# A nanobody interface on a Monoglobus pectinilyticus HPt domain

The binder covered a mostly helical surface of the HPt domain-containing protein from Monoglobus pectinilyticus, where nonpolar side chains lay beside lysines and a short loop. All structures and binding effects described here were computed from modelled interfaces, not measured.

Target sequence: MTIIEFWDELGIDKDEVSARFVGNMDLAAKCTMKYIDDNTFNELQTAMAEQNYSGIEIAAHTLKGVAGNLGFSEIQKIGQRMVDNVRANIYDSLDEDFEKLKIEQKKVCELAKQL

Starting nanobody (VHH), numbered sequentially rather than by an antibody scheme: QVQLVESGGGLVQAGGSLRLSCAVSGRTSSVSFLGWFRQAPGKEREFVAGILRLFGFTYVADSAKGRFTISRDNAKNSVYLQMDSLKPEDTALYYCAASNPFLDDENATVENFLYWGQGTQVTVSS

Folding the sequences together gives this model.
């Protein structure tokens, strides 16, 4: 599976993401694989289990930034919402958001195994 | 806007070492690639080393490979160039530069960088 086919399957805006990489498709694929192998999602999961709100903010902020640059807009949106809520000391929706985030992350990771 | 401030330049004897620092401030979330360029008197700026800010992939020009190492500290929004085994040919004004797009060593050319520091002088005596 090519990176272009991967973007098509996820409904990602190919023109926008390709422009961020100056059309370098090999680099885009390498960065996508780095995202899949990165510990940030696991760090977020650990912080959620420990109710470590500072850790949740840090990990969610990192995850939304990287996901947004790769075109994973739903992950970016959920991550931003989690960051905003932690900064506002609003914790009661974090579990629901994290469950939604896990679903989106799994979808991306399973498809990325075919790159 | 993004601001870049270099430090760590100086005079060193051949075979010596220096560590350059680049502090990045302003709208740092828009920066995808950070690089070091150098310019010797009468020569064009040339790429030395670069790093993808979020992903950590590094690139080192052939002239510096094995001698220079680029690294980052995301907590301090800083990038470092460790320069070992310095030669008189490394004498130059060293610039930190930033690009919004993701780059690699093949397209890390001067025209792809929007933001530049003031430069820090490195002088290697024989």

Initially, Leu54, Phe55 and Phe57 of CDR2 lay against the target's helices. In CDR3, Pro101, Phe102 and Asp104 followed the target from Arg20 to Asn24. Each trial was compared with the template, the best design up to that point. Mutations always refer to the binder.

## CDR2 and the helical face

Trial 1 introduced p.Phe57Tyr, and predicted affinity decreased sharply. Phe57 had rested against the target's Lys30, Cys31 and Lys34, whereas the variant could not be placed reliably. The added hydroxyl may have been poorly accommodated among the cysteine and the lysines' nonpolar stems.

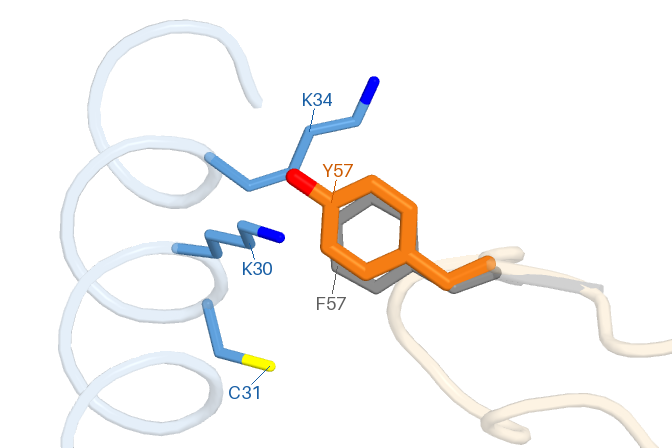
The p.Phe57Tyr site beside Lys30, Cys31 and Lys34, with the old side chain gray, the new one orange and target residues blue. Each close-up shows one of several predicted models, with close polar atoms joined by dashes; the text follows the consensus of the predictions, so the two can differ.

In trial 2, p.Ser32Gln + p.Leu52Val + p.Phe57Pro + p.Phe102Gln caused a large decrease in predicted affinity, leaving no dependable binding mode. Ser32 (CDR1) and Leu52 (CDR2) had only grazed the target. Losing the rings of Phe57 and of Phe102, which had met the target's Arg20, Phe21 and Asn69, was a plausible but unisolated cause.

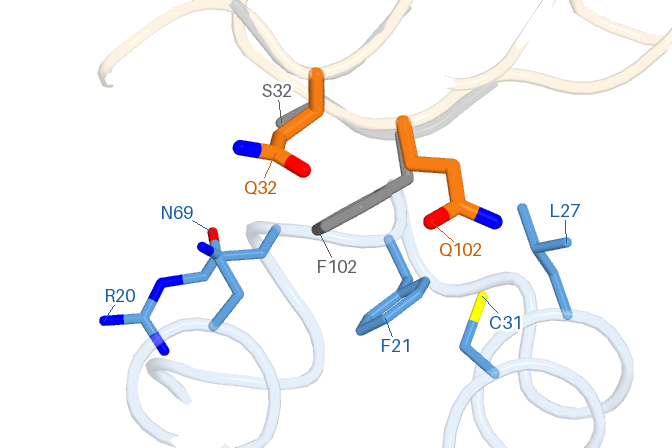
Mutations p.Phe102Gln + p.Ser32Gln, overlaid on the template's pose, with target Arg20, Phe21 and Asn69.

With p.Leu54Phe in trial 3, predicted affinity decreased. Both side chains packed against the target's Val66, so the contacts offered no clear explanation, although a rigid ring may have fitted less comfortably than leucine.

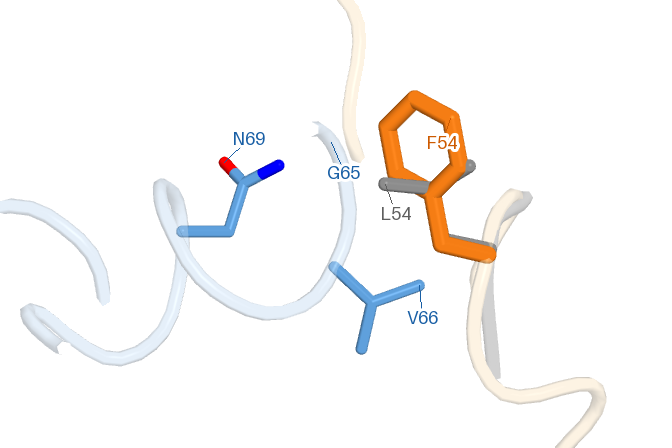
The p.Leu54Phe site with target Gly65, Val66 and Asn69.

## CDR2 and CDR3 around target Leu27

Trial 4 tested p.Leu103Tyr in CDR3, which lowered predicted affinity steeply. Leu103 had merely brushed the target's Val22 and Leu27, yet with tyrosine the placement of the binder became uncertain.

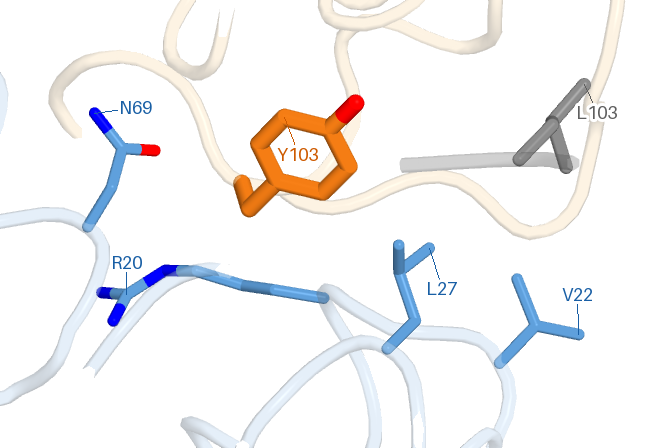
Mutation p.Leu103Tyr, overlaid on the template's pose, with target Val22 and Leu27.

Trial 5 made p.Leu103Thr, and predicted affinity again fell greatly, with no reliable complex. Since a small polar residue fared as badly as a large aromatic one, leucine may have supported the shape of CDR3 despite its slight target contact.

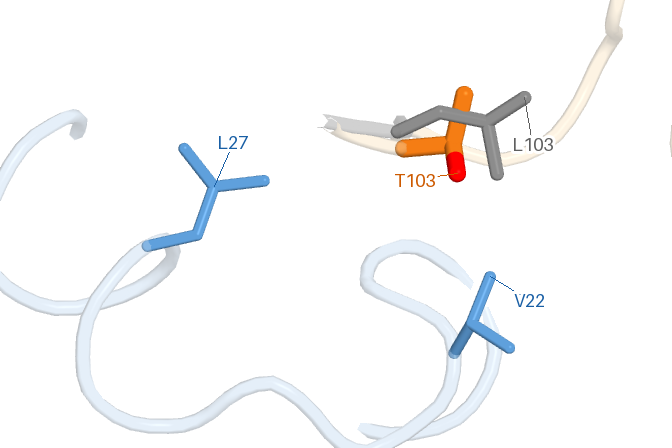
The p.Leu103Thr site with target Val22 and Leu27.

For p.Phe55Tyr + p.Tyr59Val in trial 6, the decrease in predicted affinity was large and the binding mode unresolved. Phe55 had lain against the target's Cys31, Lys34, Val66 and Leu70, while Tyr59, also in CDR2, had skimmed Leu27. Burying a hydroxyl in that largely nonpolar patch could have been costly, but the mutations were not separated.

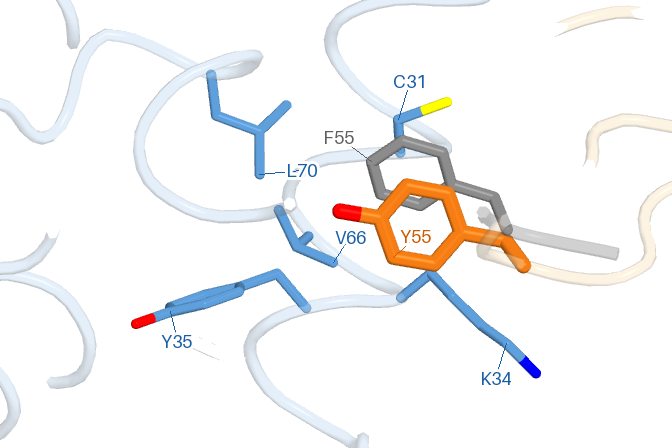
Mutation p.Phe55Tyr, overlaid on the template's pose, with target Cys31, Lys34, Val66 and Leu70.

Trial 7 combined p.Phe57Arg + p.Phe102Asp + p.Asp104His + p.Asn107Trp, and predicted affinity dropped far below the template's. No trustworthy pose emerged. Charged groups replaced two packing rings, one beside the target's lysines, and Asp104, the hydrogen-bond partner of target Asn24, was also replaced. Any of these, or the bulk added at peripheral position 107, could have contributed.

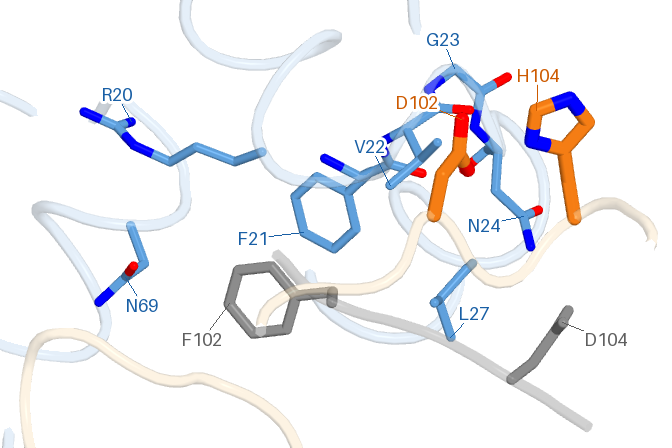
Mutations p.Phe102Asp + p.Asp104His, overlaid on the template's pose, with target Arg20, Phe21, Asn24 and Asn69.

## CDR3 along target Arg20 to Asn24

In trial 8, p.Pro101Leu + p.Asn107Thr increased predicted affinity and became the template. Leu101 kept proline's contact with the target's Val22 and also reached Arg20, while Thr107 packed against Val22, which asparagine had only grazed. Binder Leu52 gained contact with Leu27, and Leu54 lost Val66. Fuller coverage of the loop valine may have helped, though neither mutation was tested alone.

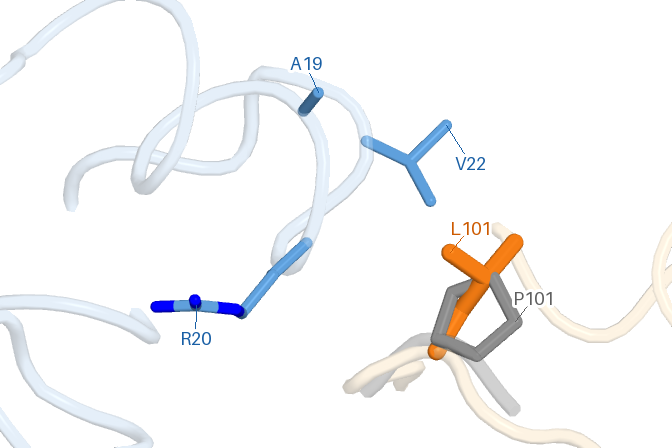
The p.Pro101Leu site with target Ala19, Arg20 and Val22.

Trial 9, p.Leu103Gly, brought a large decrease in predicted affinity. The light touch on target Val22 disappeared and that on Leu27 remained, while binder Leu54 regained Val66. These modest changes hardly explained the loss, again suggesting a structural role for Leu103.

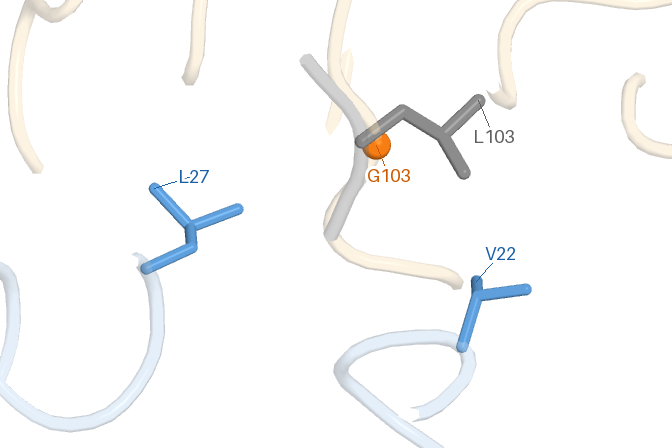
The p.Leu103Gly site with target Val22 and Leu27.

With p.Tyr59Pro + p.Leu101Tyr + p.Phe102Thr + p.Asp104Leu in trial 10, predicted affinity fell heavily and the pose was uncertain. Threonine offered less surface to the target's Phe21, and leucine's side chain could not hydrogen-bond to Asn24. Proline might also have distorted CDR2, so the cause remained open.

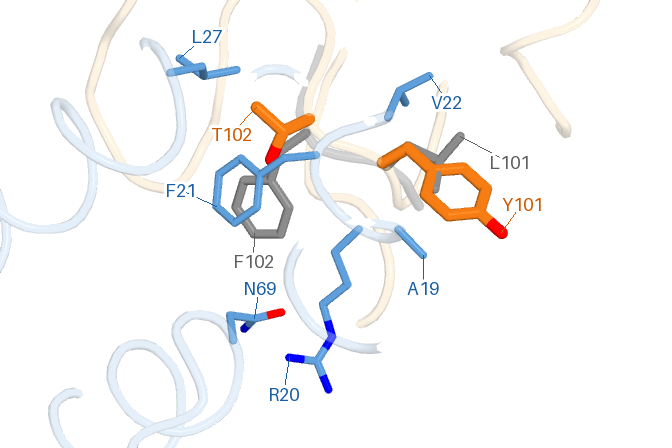
Mutations p.Phe102Thr + p.Leu101Tyr, overlaid on the template's pose, with target Arg20, Phe21 and Val22.

Trial 11 introduced p.Leu101Asn, leaving predicted affinity essentially unchanged and the template in place. Asparagine packed against the target's Arg20 and Val22 as leucine had, and binder Asp104 gained contact with Leu27. Position 101 apparently did not require a hydrophobic side chain.

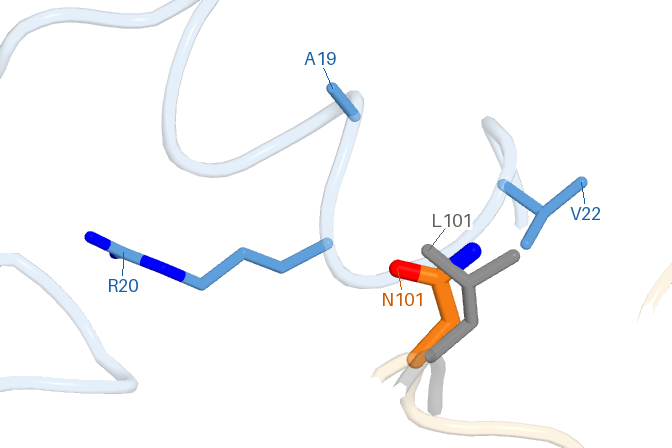
The p.Leu101Asn site with target Ala19, Arg20 and Val22.

After p.Phe102Leu in trial 12, predicted affinity increased, and the mutation was carried forward. Leucine preserved the backbone-to-backbone hydrogen bond with target Arg20 and the packing against Arg20, Phe21 and Asn69. Binder Leu54 now met Gly65 and Val66, and Asp104 met Leu27, suggesting that the smaller nonpolar side chain let both loops settle closer.

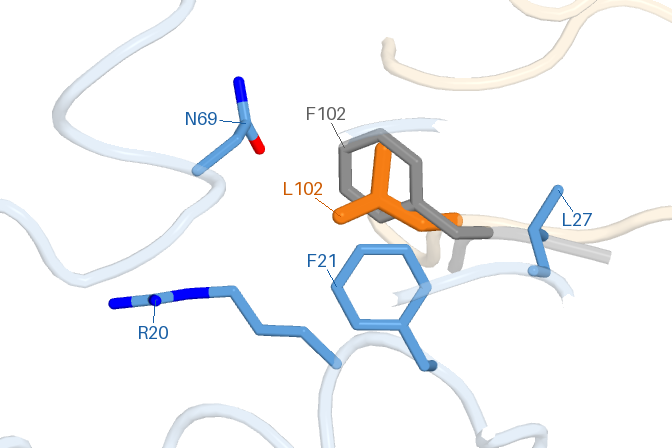
The p.Phe102Leu site with target Arg20, Phe21, Leu27 and Asn69.

## CDR1 and CDR3 around target Asn69

Trial 13 combined p.Ser32Lys + p.Leu34Tyr + p.Asp104Asn + p.Leu114Ala, which raised predicted affinity and gave a new template. Lys32 hydrogen-bonded to the target's Asn69, which the shorter serine had only brushed. Asn104 retained aspartate's bond to Asn24 and contact with Leu27, so a negative charge appeared unnecessary there. Binder positions 34 (CDR1) and 114 (CDR3) made no persistent target contact before or after. The gain could not be assigned to one mutation.

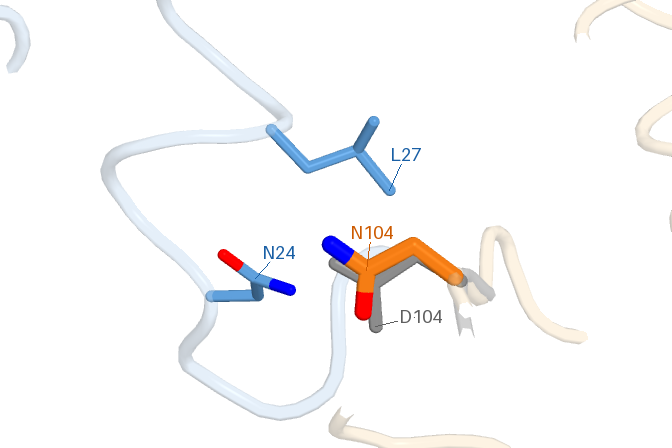
The p.Asp104Asn site with target Asn24 and Leu27.

In trial 14, p.Leu52Phe + p.Leu101Tyr + p.Leu102Pro + p.Leu103Phe decreased predicted affinity drastically, and no convincing pose remained. Proline lacks a backbone NH and might have disrupted the pairing with target Arg20. Alternatively, the new rings could have crowded the region around Val22 and Leu27.

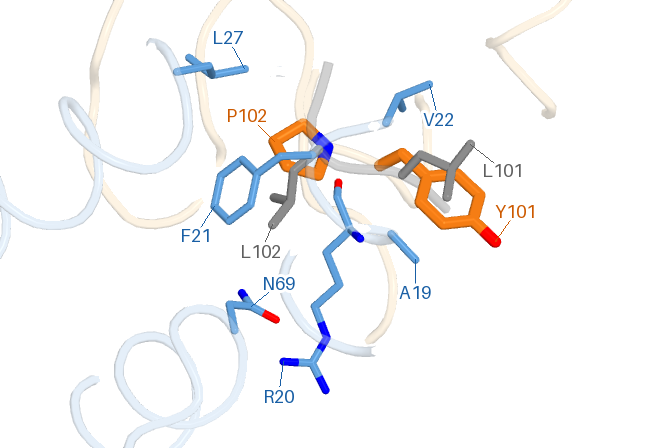
Mutations p.Leu102Pro + p.Leu101Tyr with target Arg20, Phe21 and Val22.

Trial 15 tested p.Leu102Tyr, and predicted affinity decreased by a wide margin. The backbone bond to target Arg20 and the packing against Arg20, Phe21 and Asn69 all persisted, leaving the loss unexplained by contacts. Together with trial 12, it suggested a site suited to a compact nonpolar group.

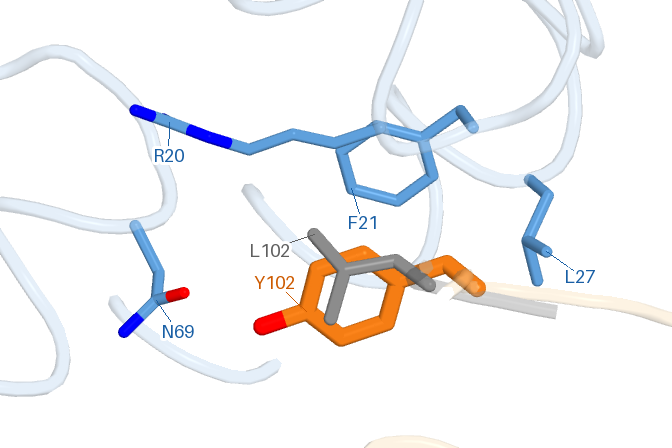
The p.Leu102Tyr site with target Arg20, Phe21, Leu27 and Asn69.

With p.Lys32Thr + p.Leu101His in trial 16, predicted affinity stayed about level, and the template was kept. Thr32 lost the hydrogen bond to target Asn69, and His101 held Val22 but not Arg20. Binder Leu103 gained packing on Val22, while Phe57 lost Cys31. The lysine's bond therefore seemed dispensable, unless other changes compensated.

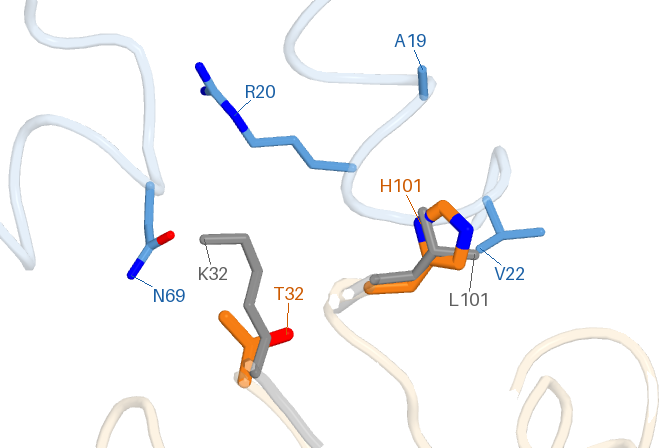
Mutations p.Leu101His + p.Lys32Thr with target Arg20, Val22 and Asn69.

## The interface as a whole

The best design came from trial 13 and carried p.Ser32Lys + p.Leu34Tyr + p.Pro101Leu + p.Phe102Leu + p.Asp104Asn + p.Asn107Thr + p.Leu114Ala. Its interface was modelled confidently, with predicted affinity far above that of the start.

Final sequence: QVQLVESGGGLVQAGGSLRLSCAVSGRTSSVKFYGWFRQAPGKEREFVAGILRLFGFTYVADSAKGRFTISRDNAKNSVYLQMDSLKPEDTALYYCAASNLLLNDETATVENFAYWGQGTQVTVSS

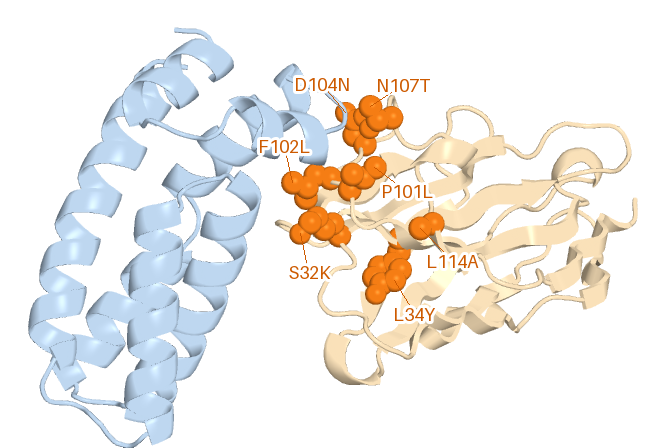
The final complex, with the target pale blue, the binder pale orange and side chains differing from the start as orange spheres.

The predictions favored nonpolar CDR2 side chains over the target's Cys31, Lys34 and Val66: leucine at 54 and phenylalanines at 55 and 57. In CDR3 they favored leucine at 102, against target Phe21 with its backbone bonded to Arg20, and leucine at 103. Both residues that bonded to target Asn24 from position 104, aspartate and asparagine, were compatible with the modelled interface. Binder positions 32 and 101 appeared more permissive.

The predictions disfavored tyrosine at 57 or 102, phenylalanine at 54, and every tested replacement of Leu103. Tyrosine at 55 or 101 and proline in the contact loops were also suspect, but were introduced only alongside other mutations.